The target was an immunoglobulin subtype domain-containing protein from Cyprinidae.

Target sequence: MKNVVDEYEITVKTGKPLKMSVLFPNADKVEKNSSGAWREVWSRTDGVQSDRLNVTDGNLIIKAFTASDAGTYRVLDSKEKTLITVTVTGEKLRFVEMLFIKHLDS

Starting nanobody (both chains numbered sequentially): QVQLVESGGGLVQAGGSLRLSCVVSGSTFSYNPYGWYRQAPGKQRELVAAIRSSGAASYVDSVKGRFTISKDNAKKTVYLQMNSLKPEDTADYFCNLAIVAGYEDDVWGQGTQVTVSS

Co-folded model of the target and the binder:
């Protein structure tokens, strides 16, 4: 297996922000894969293609993370070369922690 | 929690040089991409240069050929070498992580002021 040096993995809690300063000056588009297909979510030409994302000053921002935001994001230059890949996963409450509220005190 | 301390700014004449330093603590330094940002009075903070974990660097057009971003993993330090400085480079300069998850990790240092006189 060969390591890809600019691959990143990050875990984000539901409701928390995710900020990625990944829109480098040579970045041309960002694609997301959460179900086996790559979908454009931003391009320098057309801007943001998703109502989940905000772009400010080279930042790609999700203000309040949800499970639907999880997936793999890749940033491409104008020659379709991948500059960076970020795999984003959501942090989930453990089943025991969810049940605590209703049952552990009984 | 990540902490970032910028230094190396000052007053310099046009055409001069400065080297900015950013010491990072509380993170897995070598795996994270970093950016240098600047904020001129009355303007929004903007990305100027970025370095990925591979060492690959990207620059805004206005600083290409004049600025160099680099890092020293052993010192957990990110650098910005600024040559051929122009008055329009006058700003507060900040470093930060390029990928931030949660409010606790979106922390900015005080920055370092660069003033370029004509």
């Amino acid at each position: 297996m060969k390591n890809v040096v600019d691959e990143y993995e990050i875990t984000v809690k539901t409701g928390k922000p995710l900020k990625m300063s990944v829109l480098f000056p040579n970045a041309d588009k960002v694609e997301k894969n959460s179900s086996g297909a790559w979908r454009e979510v931003w391009s320098r030409t057309d801007g943001v293609q998703s109502d989940r994302l905000n772009v400010t000053d080279g930042n790609l921002i999700i203000k309040a993370f949800t499970a639907s935001d999880a997936g793999t994001y890749r940033v491409l230059d104008s020659k379709e070369k991948t500059l960076i890949t970020v795999t984003v996963t959501g942090e989930k409450l453990r089943f025991v922690e969810m049940l605590f509220i209703k049952h552990l005190d009984s | 929690q990540v902490q970032l301390v910028e230094s190396g700014g000052g007053l310099v004449q046009a055409g001069g040089s400065l080297r900015l330093s950013c010491v990072v603590s509380g993170s897995t330094f070598s795996y994270n991409p970093y950016g240098w940002y600047r904020q001129a009075p009355g303007k929004q903070r903007e990305l100027v240069a970025a370095i990925r974990s591979s060492g690959a660097a990207s620059y805004v057009d206005s600083v290409k050929g004049r600025f160099t971003i680099s890092k020293d993993n052993a010192k957990k330090t990110v650098y910005l070498q600024m040559n051929s400085l122009k008055p329009e480079d006058t700003a507060d300069y900040f470093c930060n992580l390029a990928i931030v998850a949660g409010y606790e990790d979106d922390v900015w240092g005080q920055g370092t002021q660069v003033t370029v006189s004509s």

All structures and binding effects described here were inferred by computation, not observed experimentally.

## Candidate 1: A98K/I99P/V100I

In the binder's CDR3, A98 and V100 paired backbone to backbone with target S21 and K19, while I99 packed against target Y8, M20 and V86. The three substitutions together were predicted to improve binding, and this candidate became the parent sequence.

The pose shifted. K98 hydrogen-bonded to the target D57 backbone, P99 bonded to target S21, and I100 lay against target Y8. Binder Y37 and R45 also engaged target D57, through a hydrogen bond and a salt bridge. This new polar anchor may have outweighed the bonds lost at binder S53, although no single substitution could be credited.

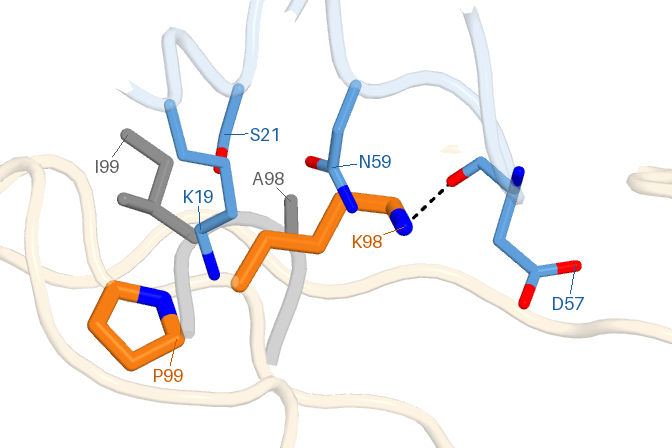
A98K and I99P near target K19, S21, D57 and N59, with the old binder laid onto the new pose (old side chains gray, new orange, target blue). Dashes in these pictures mark polar contacts in a single prediction; the text goes by what most predictions agree on, which may be fewer bonds.

## Candidate 2: I100L

Binder I100, in CDR3, rested against target Y8. Its leucine isomer was inferior by the score.

L100 added contact with target I84 and a backbone bond to target S21, but binder P33 and A50 came away from target F24. Moving the side-chain branch may have cost more in neighbouring packing than it gained locally.

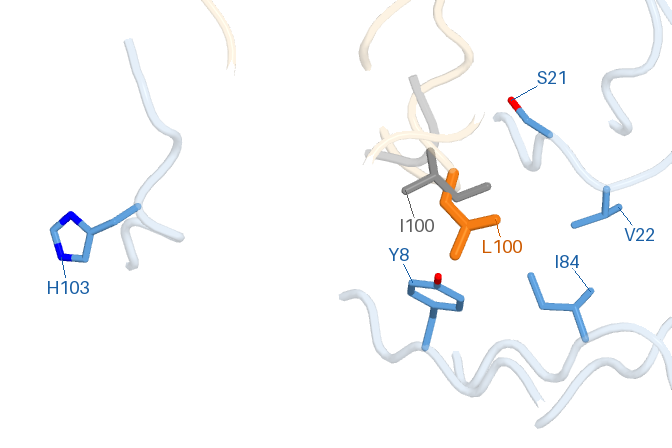
I100L near target Y8, S21, V22 and I84.

## Candidate 3: S58D/A101T/E104R

In CDR2, S58 lay against target P25 and N26 and hydrogen-bonded to the latter. In CDR3, A101 grazed target I10, and the E104 backbone bonded to target K19. The combination was predicted to impair binding.

No reliable pose emerged. A charge against the target proline, or an arginine near the target lysine, could have been unfavorable, but the effects were not separable.

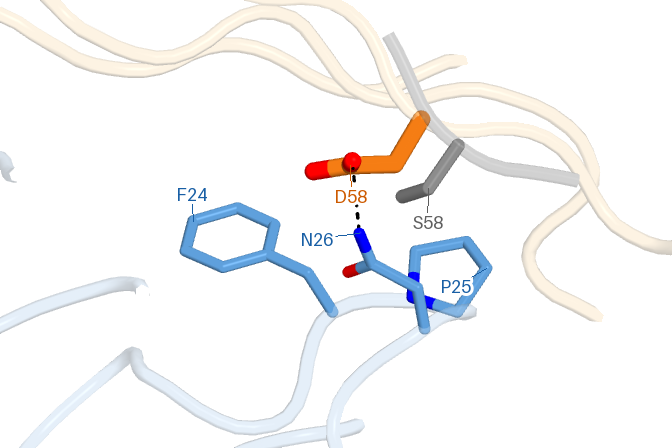
S58D near target F24, P25 and N26.

## Candidate 4: I100V/D105P

Within CDR3, I100 touched target Y8, and D105 only skirted target K19. The score was essentially unchanged, so the parent sequence was retained.

V100 packed against target Y8 and I84 and paired with the target S21 backbone, P105 stayed peripheral, and binder K98 gained a bond to target N59. Valine, unlike leucine, keeps isoleucine's β-branching, which may explain the tolerance.

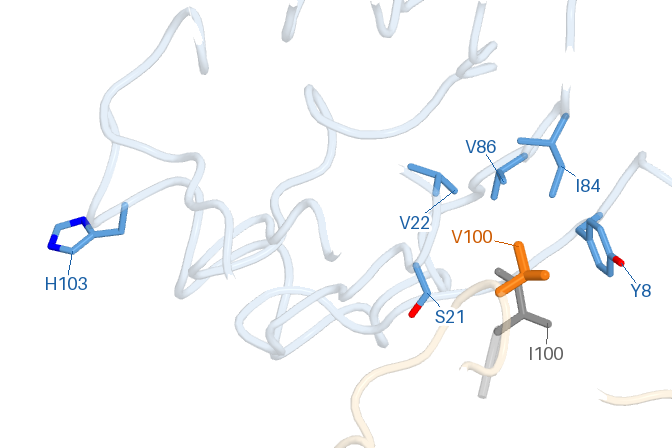
I100V near target Y8, S21, V22, I84 and V86.

## Candidate 5: S58Y/D106G

S58 contacted target P25 and N26, while CDR3 residue D106 formed a salt bridge with target K19 and a hydrogen bond with target N59. Replacing both was predicted to impair binding severely.

The complex could not be modelled with confidence. Glycine cannot form the salt bridge, and tyrosine may have been too large for the serine's site; either could have contributed.

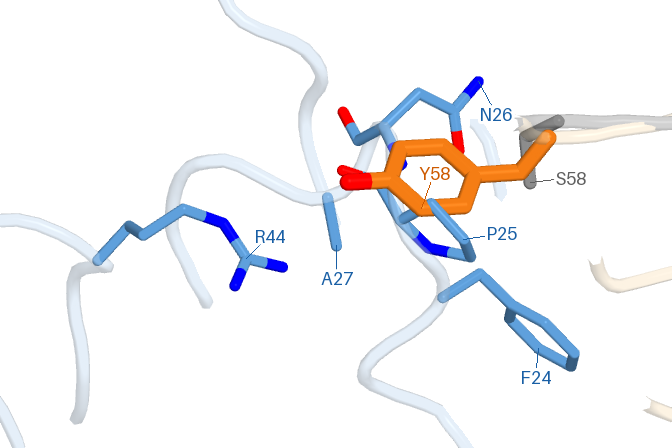
S58Y near target F24, P25, N26 and A27, with the variant laid onto the earlier design's pose.

## Candidate 6: Y103H/D106G

Binder Y103, in CDR3, packed against target V12 and K16 and bonded to the target K13 backbone; D106 engaged target K19 and N59. This candidate was far inferior by the score.

Its placement on the target was uncertain. A second large decline involving D106G suggested that the salt bridge mattered, though the shorter reach of histidine could also have been responsible.

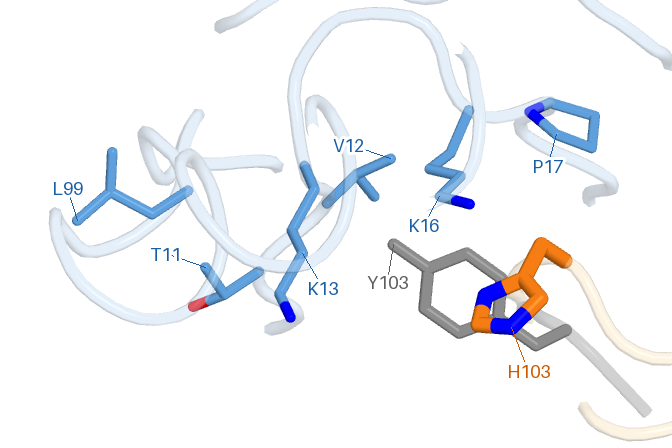
Y103H near target V12, K13, K16 and P17.

## Candidate 7: R52I/S58Y/Y103S

R52, in CDR2, formed a salt bridge with target D6, bonded to the target V4 backbone and lay along target F24, L83 and I84. S58 met target P25 and N26, and Y103 met target V12, K13 and K16. A large impairment of binding was predicted.

No dependable pose was obtained. Losing a charge pair and an aromatic contact while enlarging a small residue probably disturbed several parts of the interface at once.

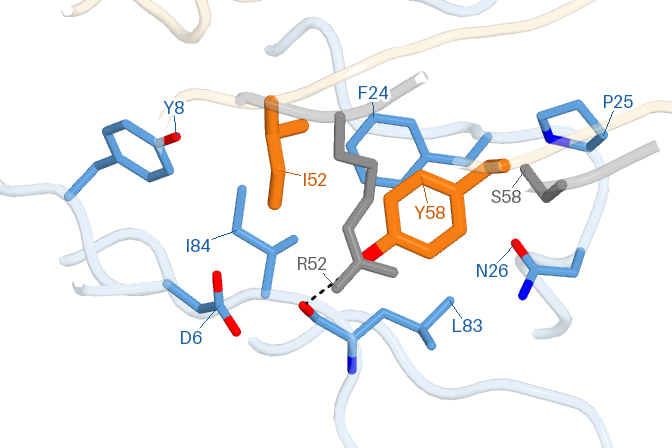
R52I and S58Y near target D6, F24, P25, N26, L83 and I84.

## Candidate 8: S58A/A101I/D106Y

S58 hydrogen-bonded to target N26, A101 sat at the edge of target I10, and D106 paired with target K19. By the score, the substituted binder fell far below the parent sequence.

The pose was unresolved. The changes removed a hydroxyl and a carboxylate that both had polar partners, and added hydrophobic bulk apparently did not compensate.

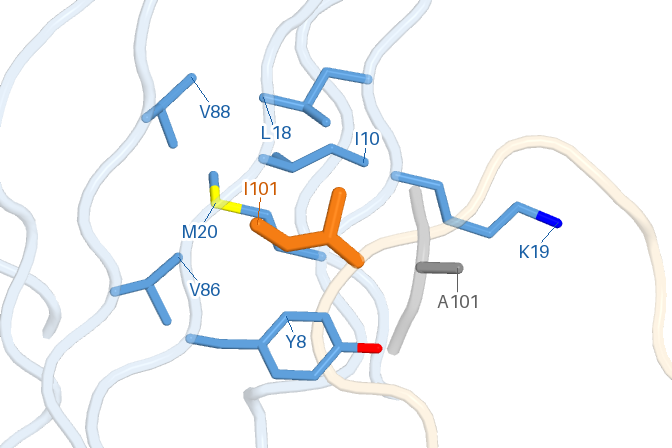
A101I near target Y8, I10, L18, M20 and V86.

## Candidate 9: S53Y/I100V

Both CDR2 residue S53 and CDR3 residue I100 touched target Y8, the serine also through a hydrogen bond. The pair of substitutions was predicted to impair binding.

No convincing pose resulted. Because I100V had been tolerated in candidate 4, S53Y was the likelier cause, perhaps through crowding of target Y8.

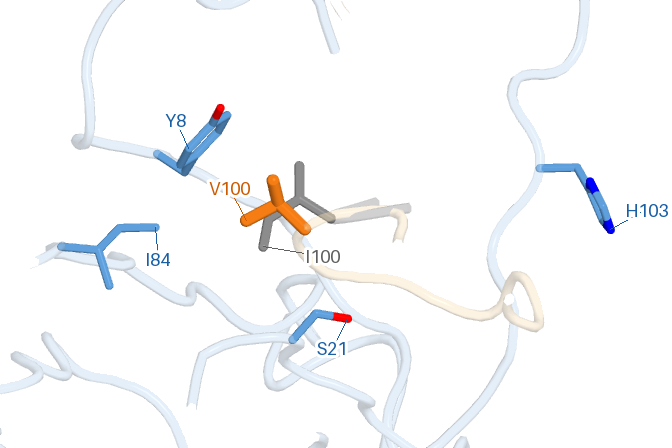
I100V near target Y8, S21 and I84.

## Candidate 10: S54A/S58T

These CDR2 serines hydrogen-bonded to the target, S54 to D6 and S58 to N26, and S54 also touched target V4. The candidate proved markedly inferior by the score.

It could not be placed reliably. Alanine lacks the hydroxyl, and threonine adds a methyl group, so even conservative changes may have upset closely fitted polar contacts.

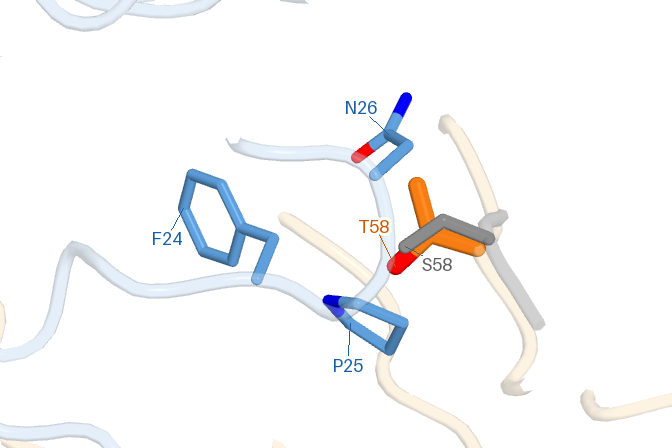
S58T near target F24, P25 and N26.

## Candidate 11: P99I

The backbone of P99, in CDR3, hydrogen-bonded to target S21. Restoring the original isoleucine was predicted to improve binding greatly, and the result became the parent sequence, with K98 and I100 retained.

I99 itself only brushed target K19 and S21. Elsewhere, binder Y31 engaged target Y8, L47 met target F24, and I100 paired with the target S21 backbone, while K98 released target D57. The benefit was probably indirect: removing proline restores a backbone NH and frees the loop to settle along the target strand. Candidate 1 may thus have gained despite its proline.

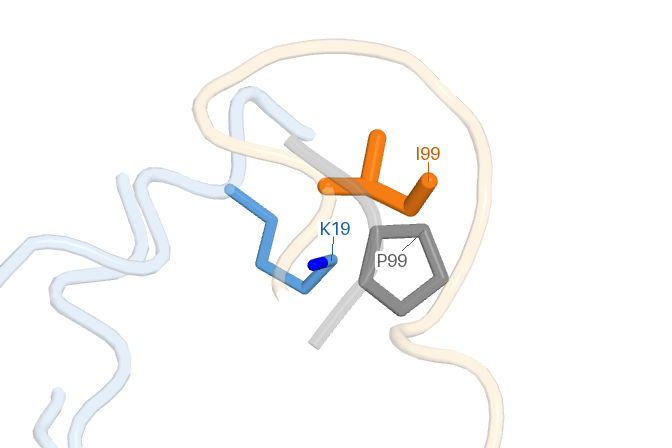
P99I near target K19.

## Candidate 12: S53H/A101L

In the new parent sequence, S53 hydrogen-bonded to target D6 and Y8, and A101 packed against target I10. Enlarging both gave a candidate far inferior by the score.

H53 lay against target V4 and bonded to target D6 only through its own backbone, while L101 contacted target Y8 instead of I10. Both sites seemed better suited to small residues, although neither substitution was tested alone.

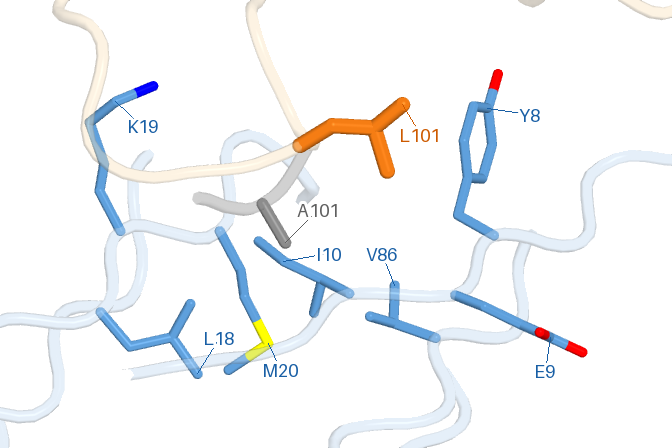
A101L near target Y8, I10, L18, M20 and V86.

## Candidate 13: R52I/K98Q/G102Y

R52 bridged to target D6 and bonded to the target L83 backbone. In CDR3, K98 contacted target S21 and F24, and G102 paired with the target K19 backbone. Binding was predicted to be strongly impaired.

The pose moved, and binder Y37 lost target D57. I52 kept packing contacts but neither polar bond, Q98 bonded to target S21, and Y102 reached target K13 and E91 in place of the backbone pairing. The new contacts probably could not replace the lost anchors.

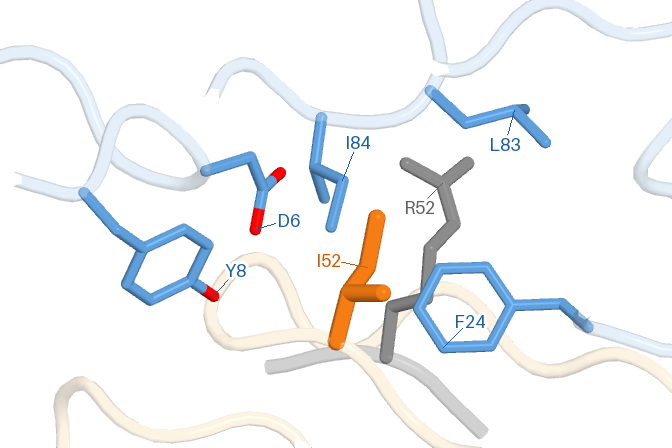
R52I near target D6, Y8, F24, L83 and I84.

## Candidate 14: S58G/I100V/Y103G

S58 contacted target P25 and N26, I100 packed against target Y8, V22 and I84, and Y103 engaged target V12, K13 and K16. With all three shortened, the binder was much inferior by the score.

The glycines made only glancing contact. V100 kept target Y8 and the backbone bond to target S21 but lost the other packing, and binder Y31 left target Y8. Reduced surface contact was the likely cause.

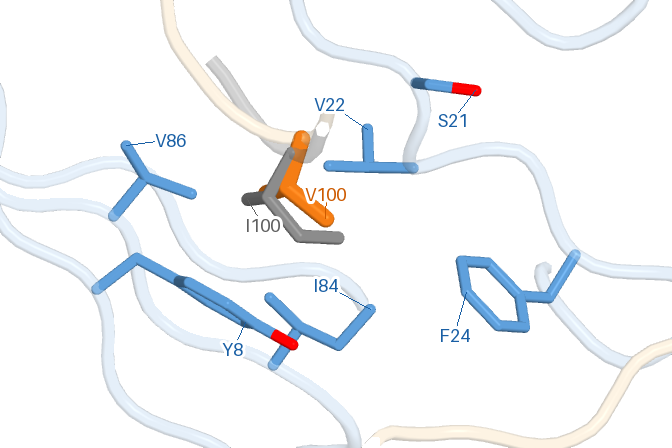
I100V near target Y8, S21, V22, F24 and I84.

## Candidate 15: R52N/I100W/G102K

R52 formed the salt bridge with target D6, while I100 and G102 paired with the backbones of target S21 and K19. These substitutions were predicted to impair binding substantially.

The model gave no trustworthy pose. Asparagine removed the charge, and two large side chains may have obstructed the close approach that backbone pairing requires.

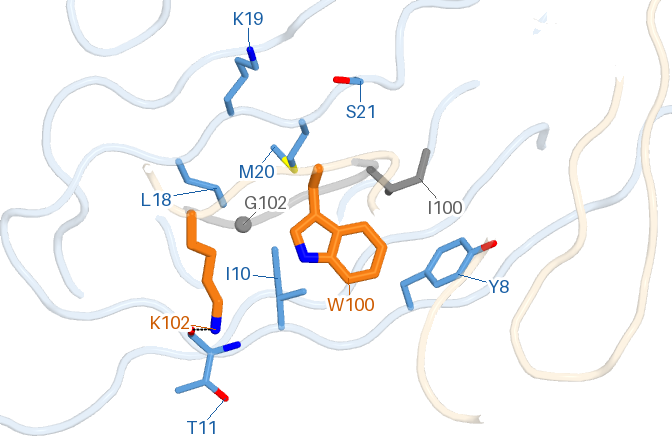
I100W and G102K near target Y8, I10, K19, M20 and S21.

## Candidate 16: D105Y

Binder D105, in CDR3, had only marginal contact with target K19. Tyrosine at this position was far inferior by the score.

Y105 was equally peripheral, so its own contacts did not explain the decline. However, binder Y103 exchanged target V12 and K13 for P17, and K98 lost its bond to target S21. Since proline had been tolerated in candidate 4, a loop disturbance seemed likelier than loss of charge alone.

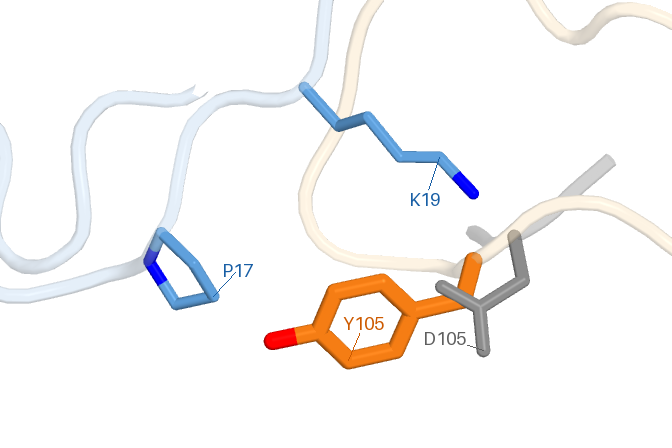
D105Y near target P17 and K19.

## Candidate 17: L97F/K98R

At the base of CDR3, L97 had no persistent target contact, whereas K98 hydrogen-bonded to target S21 and touched target F24. The double substitution was superior by the score and became the parent sequence.

In a shifted pose, F97 packed against target S21, V22, L23, F24 and G58, and R98 bonded to target S21 through its backbone. Binder P33 and A50 regained target Y8 and F24, respectively, while L47 left target F24. The ring plausibly filled an underused, largely nonpolar patch, though its effect was not isolated from K98R.

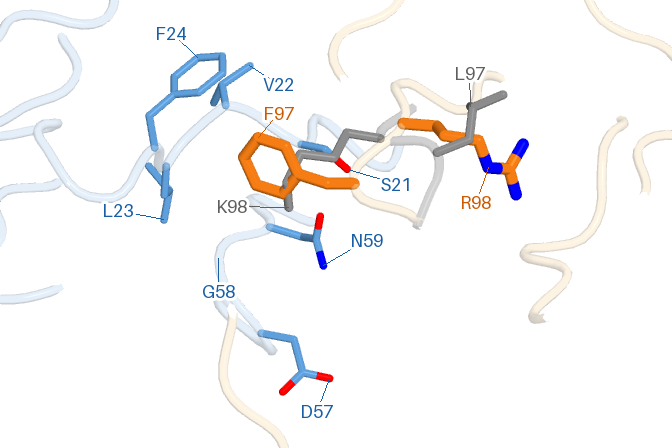
L97F and K98R near target S21, V22, L23, F24 and G58, with the old binder laid onto the new pose.

## Candidate 18: R52W

R52 lay along target F24 and L83, bonding to the latter's backbone and forming a salt bridge with target D6. Tryptophan was predicted to impair binding severely.

No credible pose remained. This single substitution agreed with the declines involving isoleucine and asparagine, suggesting that the site needed arginine's combination of reach and positive charge.

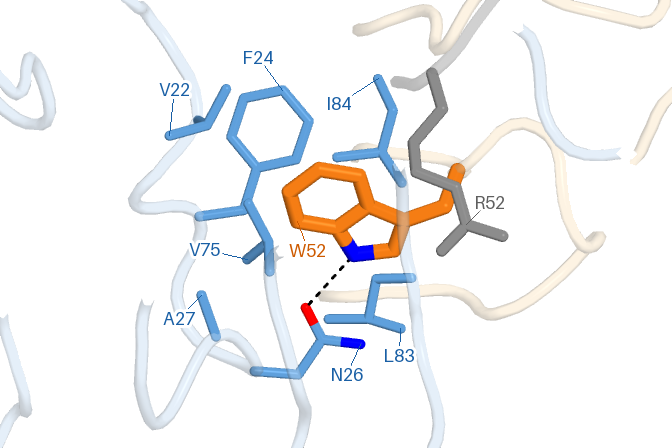
R52W near target V22, F24, L83 and I84.

## Candidate 19: N32H

In CDR1, the backbone of N32 hydrogen-bonded to target Y8. Histidine left predicted binding about the same and was not carried forward.

H32 made only slight contact with target Y8, but binder S53 gained a hydrogen bond to it. The two changes may have offset each other.

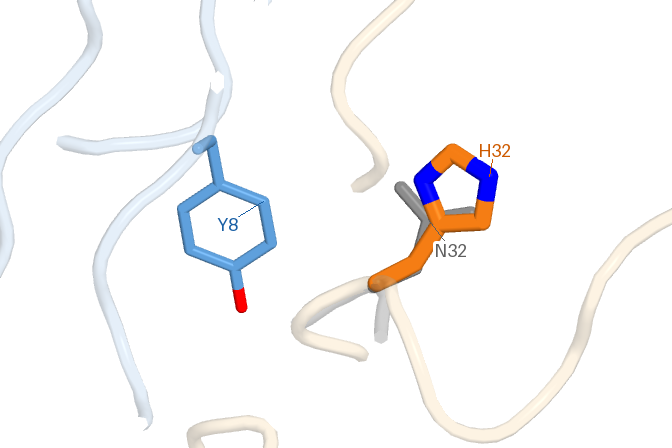
N32H near target Y8.

## Interface requirements

The best design was candidate 17, which differed from the start by L97F/A98R/V100I. It was far superior to the starting nanobody by the score, and its interface was predicted with confidence.

Final sequence: QVQLVESGGGLVQAGGSLRLSCVVSGSTFSYNPYGWYRQAPGKQRELVAAIRSSGAASYVDSVKGRFTISKDNAKKTVYLQMNSLKPEDTADYFCNFRIIAGYEDDVWGQGTQVTVSS

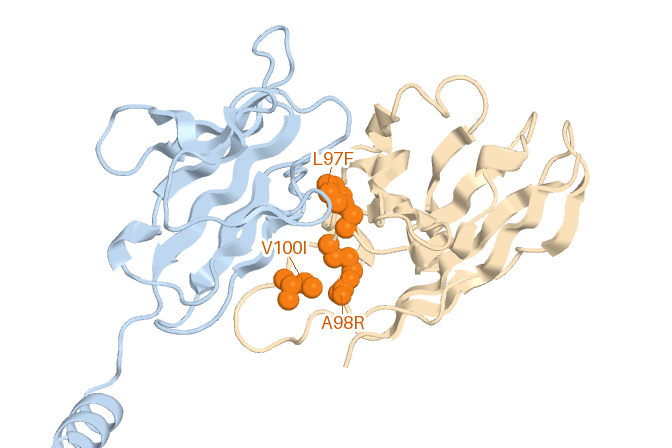
The whole final complex, with the target pale blue, the binder pale orange and side chains that differ from the start shown as orange spheres.

The predictions favored a CDR3 that ran along the target backbone, with binder R98, I100 and G102 bonded to target S21, K19 and P17, respectively. They favored isoleucine over proline at binder position 99, a β-branched residue at 100 and, alongside R98, an aromatic ring at 97 against target S21 to F24 and G58. Further packing came from binder P33 and I99 on target Y8, P33 and A50 on target F24, L47 and V60 on target P25, and Y103 on target K16.

Complementary charges surrounded this packing: binder R52 with target D6, binder R45 with target D57, and binder D106 with target K19. Small hydroxyl-bearing residues suited CDR2, where S53 and S54 bonded to target D6 and S58 to target N26.

The clearest changes to avoid, according to the predictions, were tryptophan at binder position 52, proline at 99, tyrosine at 105 and, less severely, leucine at 100. Replacing the CDR2 serines, Y103 or D106, or enlarging A101 or G102, was also disfavored, but that evidence came only from combined substitutions.